The target is a polyhydroxyalkanoic acid system protein from Gammaproteobacteria.

Target sequence: MATVDITREHSLGKEKAKEQAQLMADKLAQKLDAKCAWEGDVLTFKRSGADGAVHVSDSDVRVVVKLGMMLTPMAGMVKGEIDKALQKYLA

Starting nanobody, numbered sequentially along the chain: EVQLVESGGGLVQPGGSLRLSCAASGFFIFLFYHSWVRQAPGKGLEWIGRILPAGQTDYNPSLKSLVTISRDNSKNTLYLQMNSLRAEDTATYYCARAFEPSEDPIEALNIWGQGTTVTVSS

Computed backbone of the complex, before any changes:
Amino acid sequence: MATVDITREHSLGKEKAKEQAQLMADKLAQKLDAKCAWEGDVLTFKRSGADGAVHVSDSDVRVVVKLGMMLTPMAGMVKGEIDKALQKYLA
Amino acid sequence: EVQLVESGGGLVQPGGSLRLSCAASGFFIFLFYHSWVRQAPGKGLEWIGRILPAGQTDYNPSLKSLVTISRDNSKNTLYLQMNSLRAEDTATYYCARAFEPSEDPIEALNIWGQGTTVTVSS
């Protein structure tokens, strides 16, 4: 199993950051064929073989994705796509 | 929109070669299993092979020497190379997606393209 864990600082404030996280999540959910749901300030992603969470605060966003055995070799590509998405939506 | 679109089919002479493409949209191909499947006129589905998220390939033993599956993750596209084609290779060729492996590789396929037709004829 592999875990991708990325934190990106922002100066948007929590509510704006949640709006941007939702936009990011809509795109990523489609690309992963995953279901998303908010629970407080945490947005979860779930699909077969991968689980993820986006933790939103006033000053940063942390994305944690846990990959099952079959997707573990793709951790680097997953990290790259998450980095791009964070850069686009939280810049 | 999640979609797979096959292309590259057509008429080819016996002994010829053909490369089919499968363009994916709406998802990242490197996060799924993908199979090629064919259906000859009046016949059932025949599984050709698959490519795994890490890039490994697994083939129907009866077709292994005639086909090669590959992909280009940067173009989000899968390929099927077919060589030494025969009249019995005339079929509609589909690409399809699965979340995970299965002992019955056709049963696991959840997204299908509409297919591209290959006719092998002199």
């Amino acid at each position: 199993m592999a875990t991708v864990d990325i934190t990106r600082e922002h100066s948007l404030g929590k509510e704006k950051a949640k709006e941007q996280a939702q936009l990011m999540a809509d795109k990523l959910a489609q690309k992963l064929d995953a279901k998303c749901a908010w629970e407080g300030d945490v947005l979860t992603f779930k699909r077969s073989g991968a689980d993820g969470a986006v933790h939103v605060s006033d000053s940063d966003v942390r994305v944690v994705v846990k990959l099952g055995m079959m997707l573990t070799p793709m951790a680097g590509m997953v990290k790259g796509e998450i980095d791009k998405a964070l850069q686009k939506y939280l810049a | 929109e999640v979609q797979l679109v096959e292309s590259g089919g057509g008429l080819v002479q016996p002994g010829g070669s053909l490369r089919l493409s499968c363009a994916a949209s709406g998802f990242f191909i490197f996060l799924f299993y993908h199979s090629w499947v064919r259906q000859a006129p009046g016949k059932g589905l025949e599984w050709i092979g698959r490519i795994l998220p890490a890039g490994q390939t697994d083939y129907n033993p009866s077709l292994k020497s005639l086909v090669t599956i590959s992909r280009d993750n940067s173009k989000n596209t899968l390929y099927l190379q077919m060589n030494s084609l025969r009249a019995e290779d005339t079929a509609t060729y589909y690409c399809a997606r699965a979340f995970e492996p299965s002992e019955d590789p056709i049963e696991a396929l959840n997204i299908w393209g509409q297919g591209t037709t290959v006719t092998v004829s002199s």

All structures and effects on binding described here are computed predictions, and none has been measured experimentally.

In round 1, F30Y+R97G scores far below the starting design. Originally, binder Phe30 in CDR1 rests against target Met74 and Met77, while Arg97 in CDR3 forms a salt bridge with target Asp33. The variant cannot be placed reliably on the target, so its contacts are unknown. Losing the arginine's charge is a plausible cause, but its effect cannot be separated from that of the added tyrosine hydroxyl.

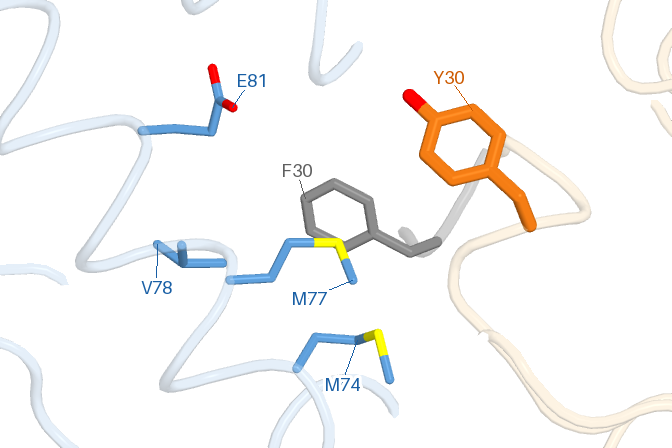
F30Y beside target Met74, Met77, Val78 and Glu81, with the old side chain in gray, the new one in orange and target residues in blue. The close-ups each come from a single predicted structure, whose polar contacts are dashed; the text counts only contacts that most of the models share.

Round 2 tests F30W alone, which gives a better predicted binder. The tryptophan keeps the contacts with target Met74 and Met77 and also reaches Val78 and Glu81, although framework Asn73 of the binder loses touch with Met77. The larger ring probably helps by covering more of this mostly nonpolar, largely helical surface. This variant becomes the working design.

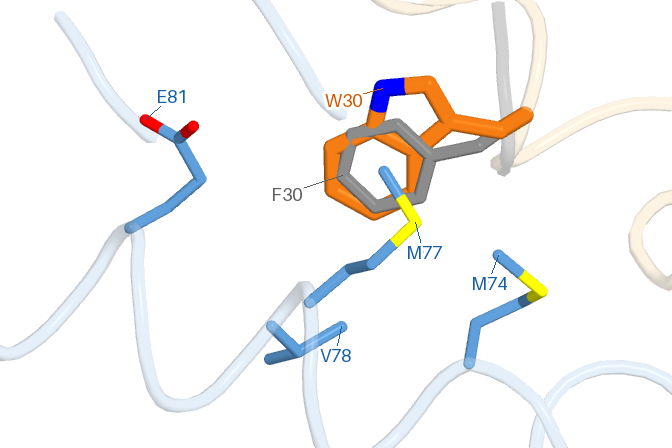
F30W with target Met74, Met77, Val78 and Glu81.

In round 3, L31I is expected to reduce affinity and is not kept. Like leucine, isoleucine at this CDR1 position lies against target Leu32 and hydrogen bonds through its backbone to target Arg47. It adds a contact with target Leu71, and binder Phe28 gains one with Leu32. These gains do not explain the decline, though branching closer to the backbone may suit the loop less well.

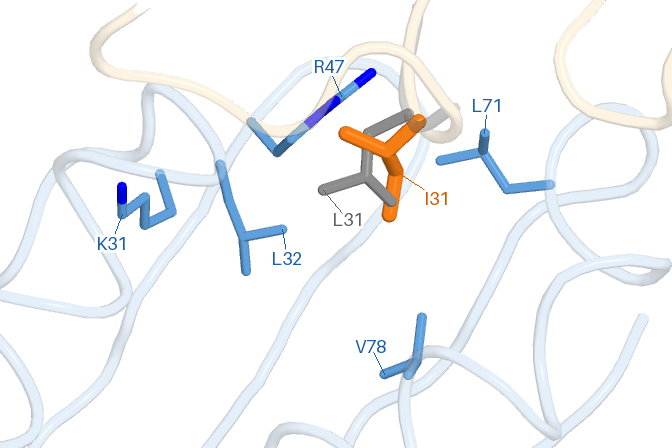
L31I among target Lys31, Leu32, Arg47, Leu71 and Val78.

Round 4 combines G26A+E100D and scores below the working design. Alanine at CDR1 position 26 only grazes target Gln30 and Lys31, as glycine does. In CDR3, Glu100 hydrogen bonds to target Ser48, whereas aspartate makes no lasting contact. The shorter acid probably cannot span the gap, which may account for the result, although neither mutation is tested alone.

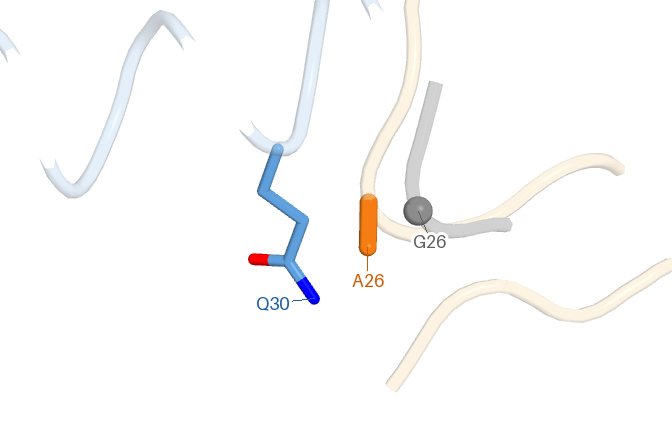
G26A next to target Gln30.

In round 5, Y33L+N110D is predicted to be advantageous. Binder Tyr33 in CDR1 leans on target Met70; leucine gives up that contact, and Pro53 in CDR2 picks it up. Binder Asn110 in CDR3 has no stable partner on the target, and its replacement brings a negative charge near target Asp33, which would ordinarily be unfavorable. The contacts therefore offer no clear reason for the gain. Both mutations join the working design.

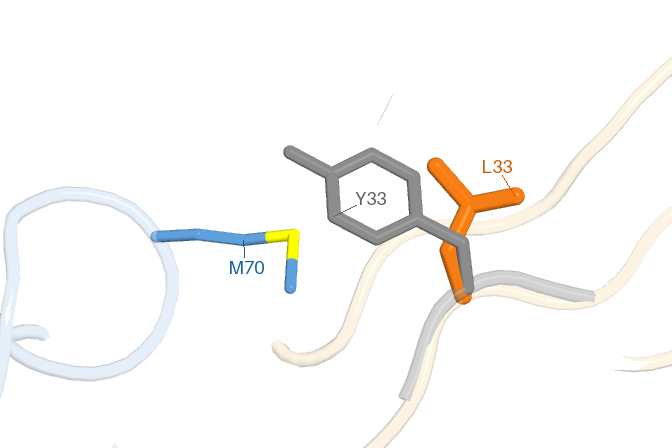
Y33L near target Met70.

Round 6 introduces W30L+F99Y, a much poorer predicted binder. Binder Leu30 retains target Met74 but loses the tryptophan's reach to Met77, Val78 and Glu81. Nearby, binder Phe27 parts from target Lys31, and binder Phe28 from target Glu81. In CDR3, Tyr99 stays against target Arg47 and Ser48 and trades the phenylalanine's packing with Asp33 for hydrogen bonds to its side chain and backbone. The thinner CDR1 packing is a likely cost, though the tyrosine may also contribute.

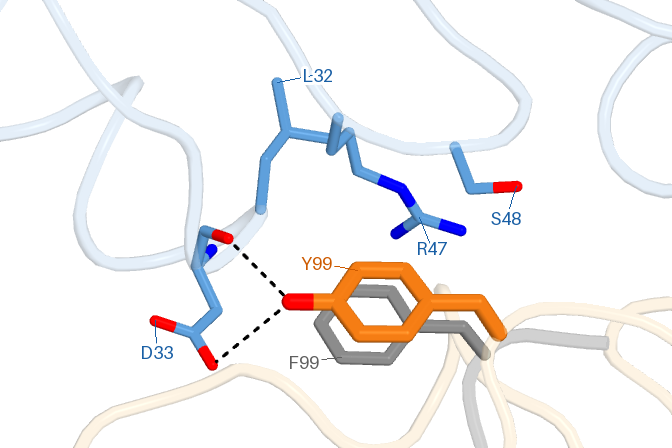
F99Y with target Leu32, Asp33, Arg47 and Ser48.

In round 7, F27L is predicted to be harmful. The ring of binder Phe27 lies against target Lys31, which leucine scarcely reaches, and a new contact between binder Phe32 and target Arg47 does not compensate. Lysine has a long hydrocarbon stem below its charged tip, and a flat aromatic face probably covers that stem better than a smaller, branched side chain.

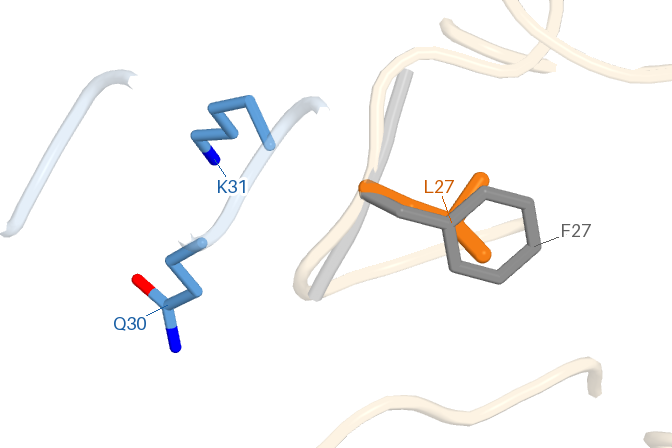
F27L beside target Gln30 and Lys31.

Round 8 pairs F27W+R97H and scores far below the working design. No dependable bound arrangement emerges, so the fate of the packing between binder position 27 and target Lys31 is unknown. Histidine is shorter than arginine and mostly uncharged at neutral pH, making it a poor substitute in the salt bridge to target Asp33. That is a reasonable suspect, but this round alone cannot clear the tryptophan.

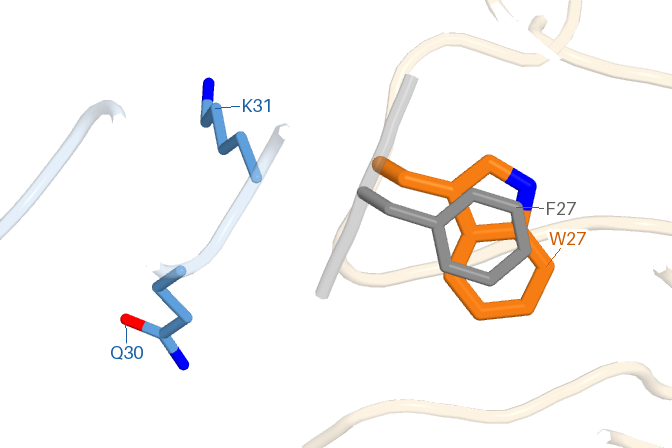
F27W beside target Gln30 and Lys31.

In round 9, F27Y+F28Y is predicted to be tolerated, with essentially no change. Both CDR1 rings still contact target Lys31, and binder residue 28 keeps its backbone-to-backbone hydrogen bond with that lysine and its packing against target Glu81. The Tyr28 hydroxyl adds a hydrogen bond to Glu81, perhaps worth little because it replaces bonds to water. The working design keeps both phenylalanines.

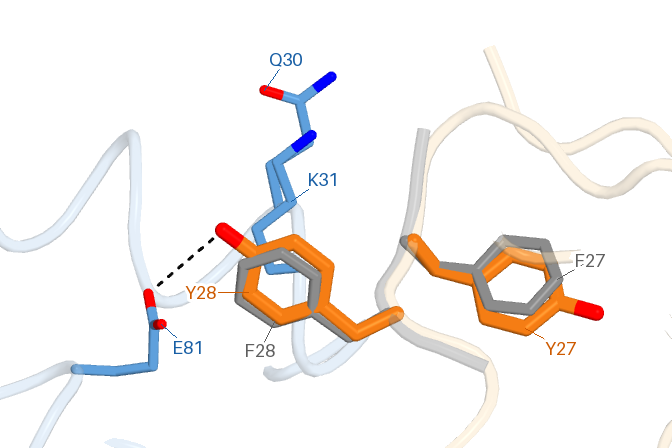
F27Y+F28Y with target Gln30, Lys31 and Glu81.

Round 10 tests G26L+F27W, which is expected to enhance affinity. Where binder Gly26 only brushes the target, leucine settles against target Gln30, and Trp27 maintains the aromatic contact with target Lys31. Together the larger side chains probably cover this helix more fully, although the credit cannot be divided. The result also points to R97H as the likelier problem in round 8. G26L and F27W are both carried forward.

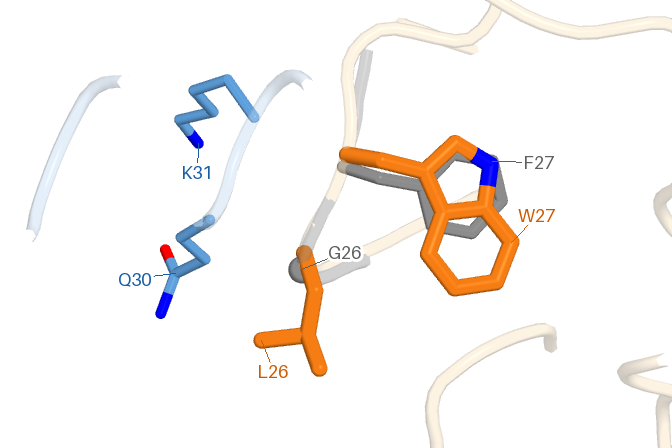
G26L+F27W with target Gln30 and Lys31.

In round 11, R97H+F99H is predicted to be severely damaging. Binder His97 makes no persistent target contact, so the salt bridge to Asp33 disappears. Binder Phe99 spans target Asp33, Arg47 and Ser48, whereas His99 keeps only Ser48. Both CDR3 positions thus let go of Asp33, suggesting that small, polar rings replace neither the long cation nor the nonpolar phenyl group.

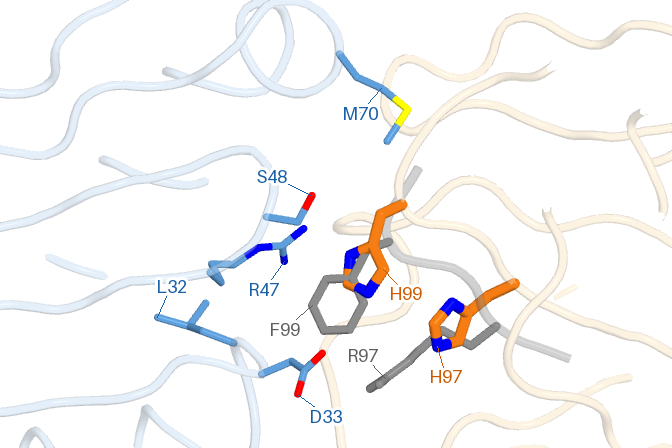
R97H+F99H among target Leu32, Asp33, Arg47, Ser48 and Met70.

Round 12 introduces P53F+F99A and yields a far poorer predicted binder. In CDR2, phenylalanine touches target Met70 and Leu71, just as proline does. In CDR3, removing the Phe99 ring reduces its packing against target Asp33, Arg47 and Ser48 to a glancing contact with Arg47. This is the more visible loss, but having the same partners does not show that the bulkier residue 53 is harmless.

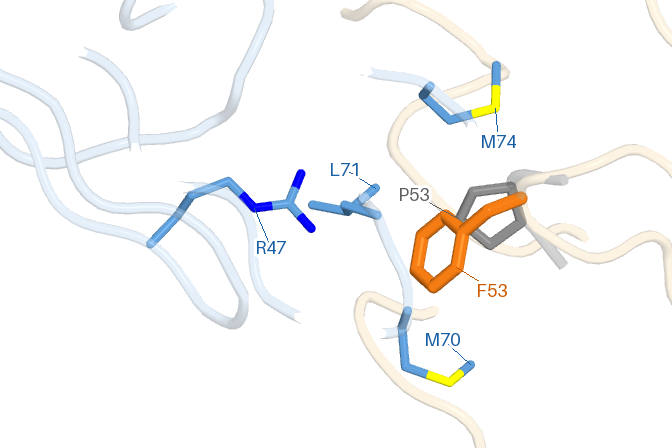
P53F with target Arg47, Met70, Leu71 and Met74.

In round 13, L26Q+W27E is expected to reduce affinity sharply. Packing against target Gln30 and Lys31 gives way to polar interactions: binder Gln26 hydrogen bonds to the Lys31 backbone, and Glu27 forms a salt bridge with its side chain. Binder Glu100 also gains a hydrogen bond to the backbone of target Gly49, but binder Phe28 loses its backbone bond with Lys31. The new pairings, which must compete with water, apparently do not repay the lost packing and backbone alignment.

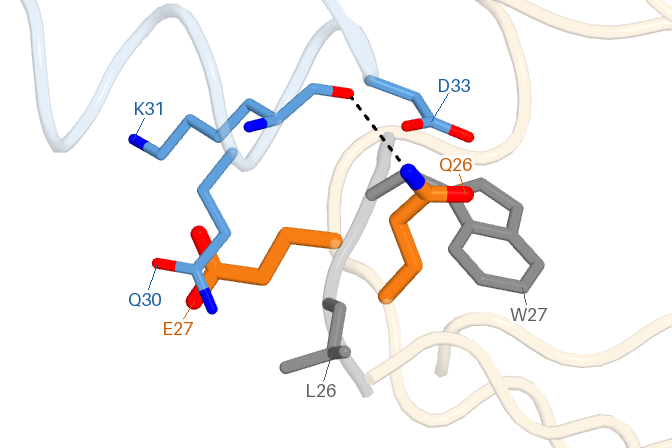
L26Q+W27E near target Gln30, Lys31 and Asp33.

Round 14 combines W30F+F99Y, which scores far below the working design. Returning binder position 30 to phenylalanine preserves contact with target Met74 and Met77 but gives up Val78 and Glu81, reversing the gain of round 2. Binder Tyr99 again hydrogen bonds to target Asp33 while lying against Arg47 and Ser48. The smaller ring at position 30 probably explains part of the decline; the tyrosine's own effect remains unresolved.

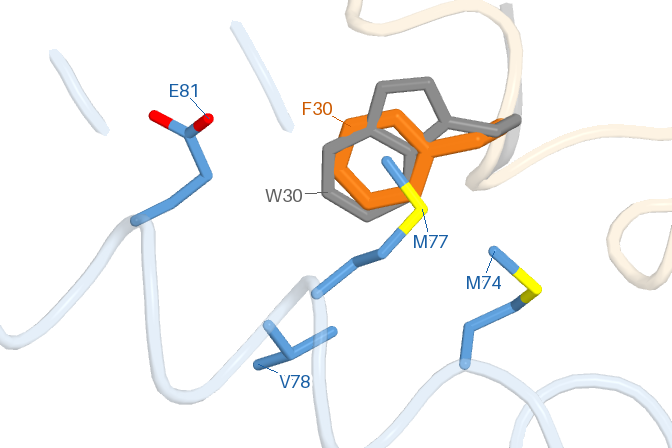
W30F with target Met74, Met77, Val78 and Glu81.

In round 15, W30Q+F32R is predicted to be very harmful. In the working design, Trp30 covers the target patch around Met74 and Met77, and Phe32 sits against target Leu32, Asp33 and Arg47. The modeled complex of the variant is too uncertain to assign new contacts. Exchanging two CDR1 rings for polar side chains plausibly removes much of the packing, and the new arginine could also be repelled by target Arg47.

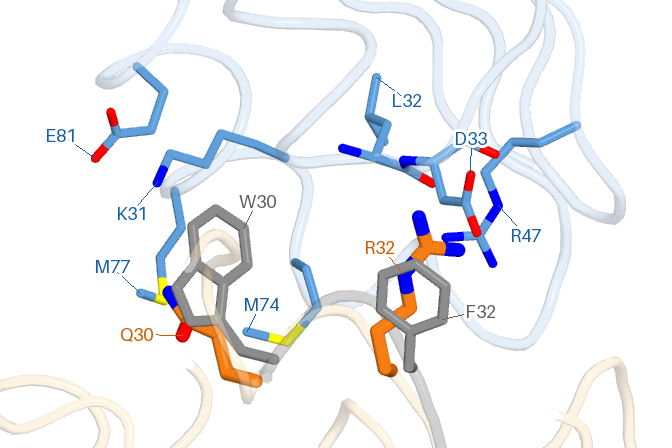
W30Q+F32R laid onto the working design's pose, with target Lys31, Leu32, Asp33, Arg47, Met74, Met77 and Glu81.

Round 16 tests P53N+A54Y in CDR2 and gives a much poorer predicted binder. Asparagine keeps the proline's contact with target Leu71 but loses Met70, while tyrosine meets target Pro73, as alanine does, without finding another partner. A polar amide may be ill suited to this nonpolar surface, and the loop may miss the rigidity of proline or lack room for tyrosine. The paired mutations leave these possibilities open.

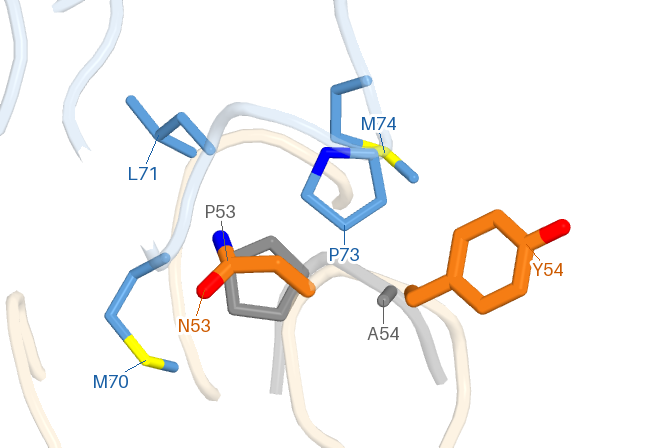
P53N+A54Y beside target Met70, Leu71, Pro73 and Met74.

In round 17, F28Y+F32D is predicted to be strongly damaging. Binder Tyr28 keeps the phenylalanine's interactions, adds packing with target Leu32 and hydrogen bonds to target Glu81. Binder Asp32 exchanges broad contact with target Leu32, Asp33 and Arg47 for a salt bridge to Arg47. Meanwhile, binder Leu31 loses its backbone hydrogen bond to Arg47, and binder Phe99 separates from Asp33. Since F28Y is tolerated as part of round 9, the aspartate is the likelier cause.

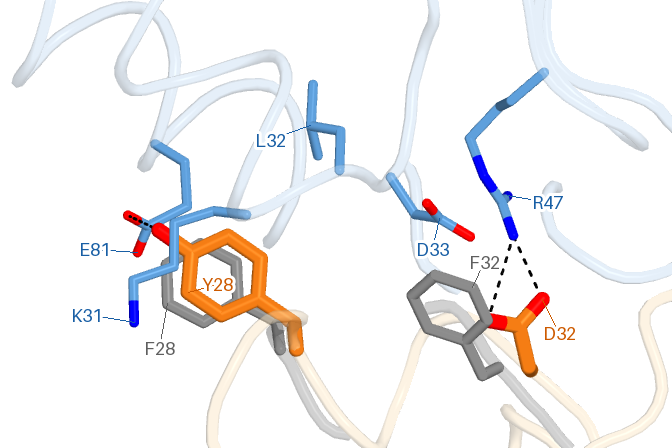
F28Y+F32D among target Lys31, Leu32, Asp33, Arg47 and Glu81.

Round 18 pairs L26H+F99P and scores below the working design. Binder His26 only skims target Gln30 and Lys31, in place of the leucine's firmer contact with Gln30. Binder Pro99 loses target Asp33 and makes only faint contact with Arg47, Ser48 and Met70. Although binder Leu33 gains a contact with Met70, looser packing at either or both mutated sites probably outweighs it.

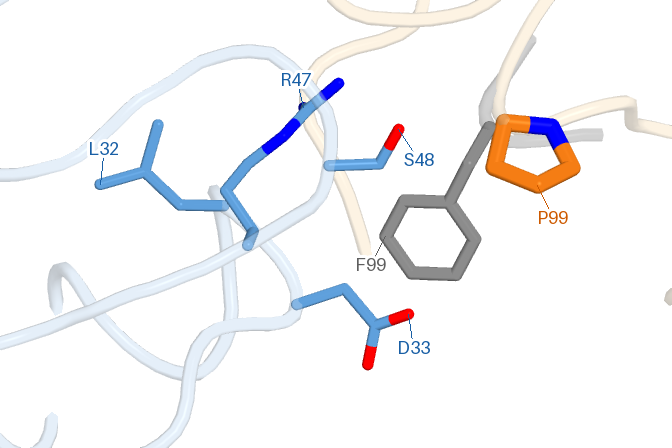
F99P with target Leu32, Asp33, Arg47 and Ser48.

In round 19, P53F alone is expected to reduce affinity greatly. The phenylalanine keeps the proline's contacts with target Met70 and Leu71 and even adds Met74, so lost contacts cannot explain the outcome. Together with rounds 12 and 16, this suggests that the compact, rigid proline holds CDR2 in a suitable shape. It also means that the decline in round 12 cannot simply be assigned to F99A.

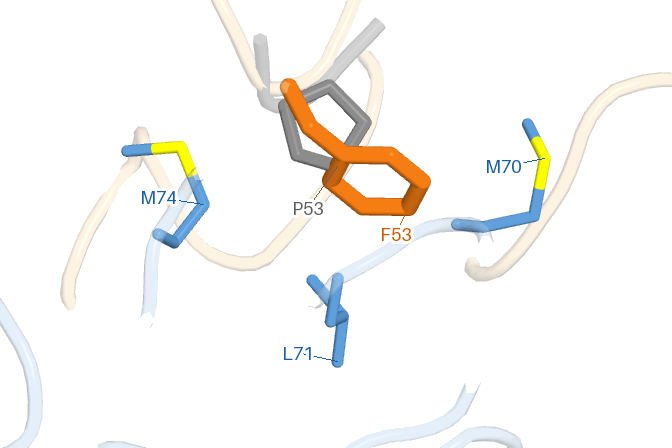
P53F beside target Met70, Leu71 and Met74.

The best design overall is the working design from round 10, which carries G26L+F27W+F30W+Y33L+N110D. It scores far above the starting nanobody, and its interface is predicted with confidence.

Final sequence: EVQLVESGGGLVQPGGSLRLSCAASLWFIWLFLHSWVRQAPGKGLEWIGRILPAGQTDYNPSLKSLVTISRDNSKNTLYLQMNSLRAEDTATYYCARAFEPSEDPIEALDIWGQGTTVTVSS

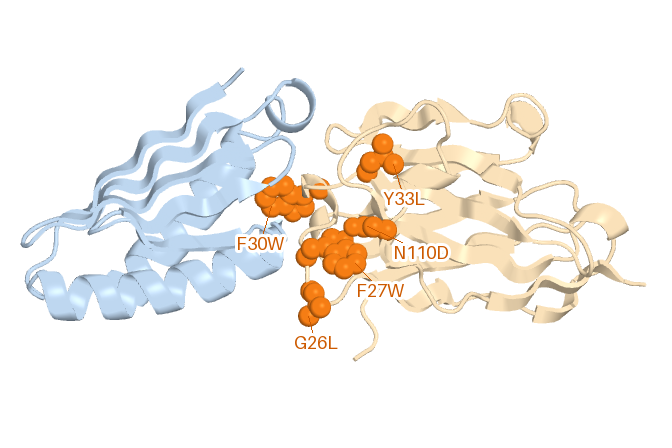
The whole final complex, with the target in pale blue, the binder in pale orange and the side chains that differ from the start as orange spheres.

For this target, the predictions favor a CDR1 rich in large nonpolar side chains. The clearest preference is for tryptophan at binder position 30, spanning target Met74, Met77, Val78 and Glu81. Along target Gln30 and Lys31, they favor binder Leu26 together with Trp27, followed by an aromatic residue 28 whose backbone hydrogen bonds to Lys31. Binder Leu31 and Phe32 extend the interface across target Leu32 and Arg47.

In CDR2, the favored residues are proline at position 53, against target Met70 and Leu71, and, less certainly, a small alanine at 54, against target Pro73. In CDR3, they are Arg97 for its salt bridge to target Asp33, Phe99 for packing over target Asp33, Arg47 and Ser48, and Glu100 for its reach to Ser48, although these CDR3 preferences all rest on paired mutations. Binder Leu33 and Asp110 are predicted to be helpful together, for no evident reason at the interface.

The predictions argue against shrinking the interface rings, replacing binder Pro53 or Arg97, or swapping binder Leu31 for isoleucine. They also disfavor trading aromatic packing for charge pairs, even beside target Lys31 and Arg47. An extra contact or hydrogen bond does not by itself make a better predicted binder; the favored designs cover the target with nonpolar side chains while keeping the existing backbone hydrogen bonds and the salt bridge to Asp33.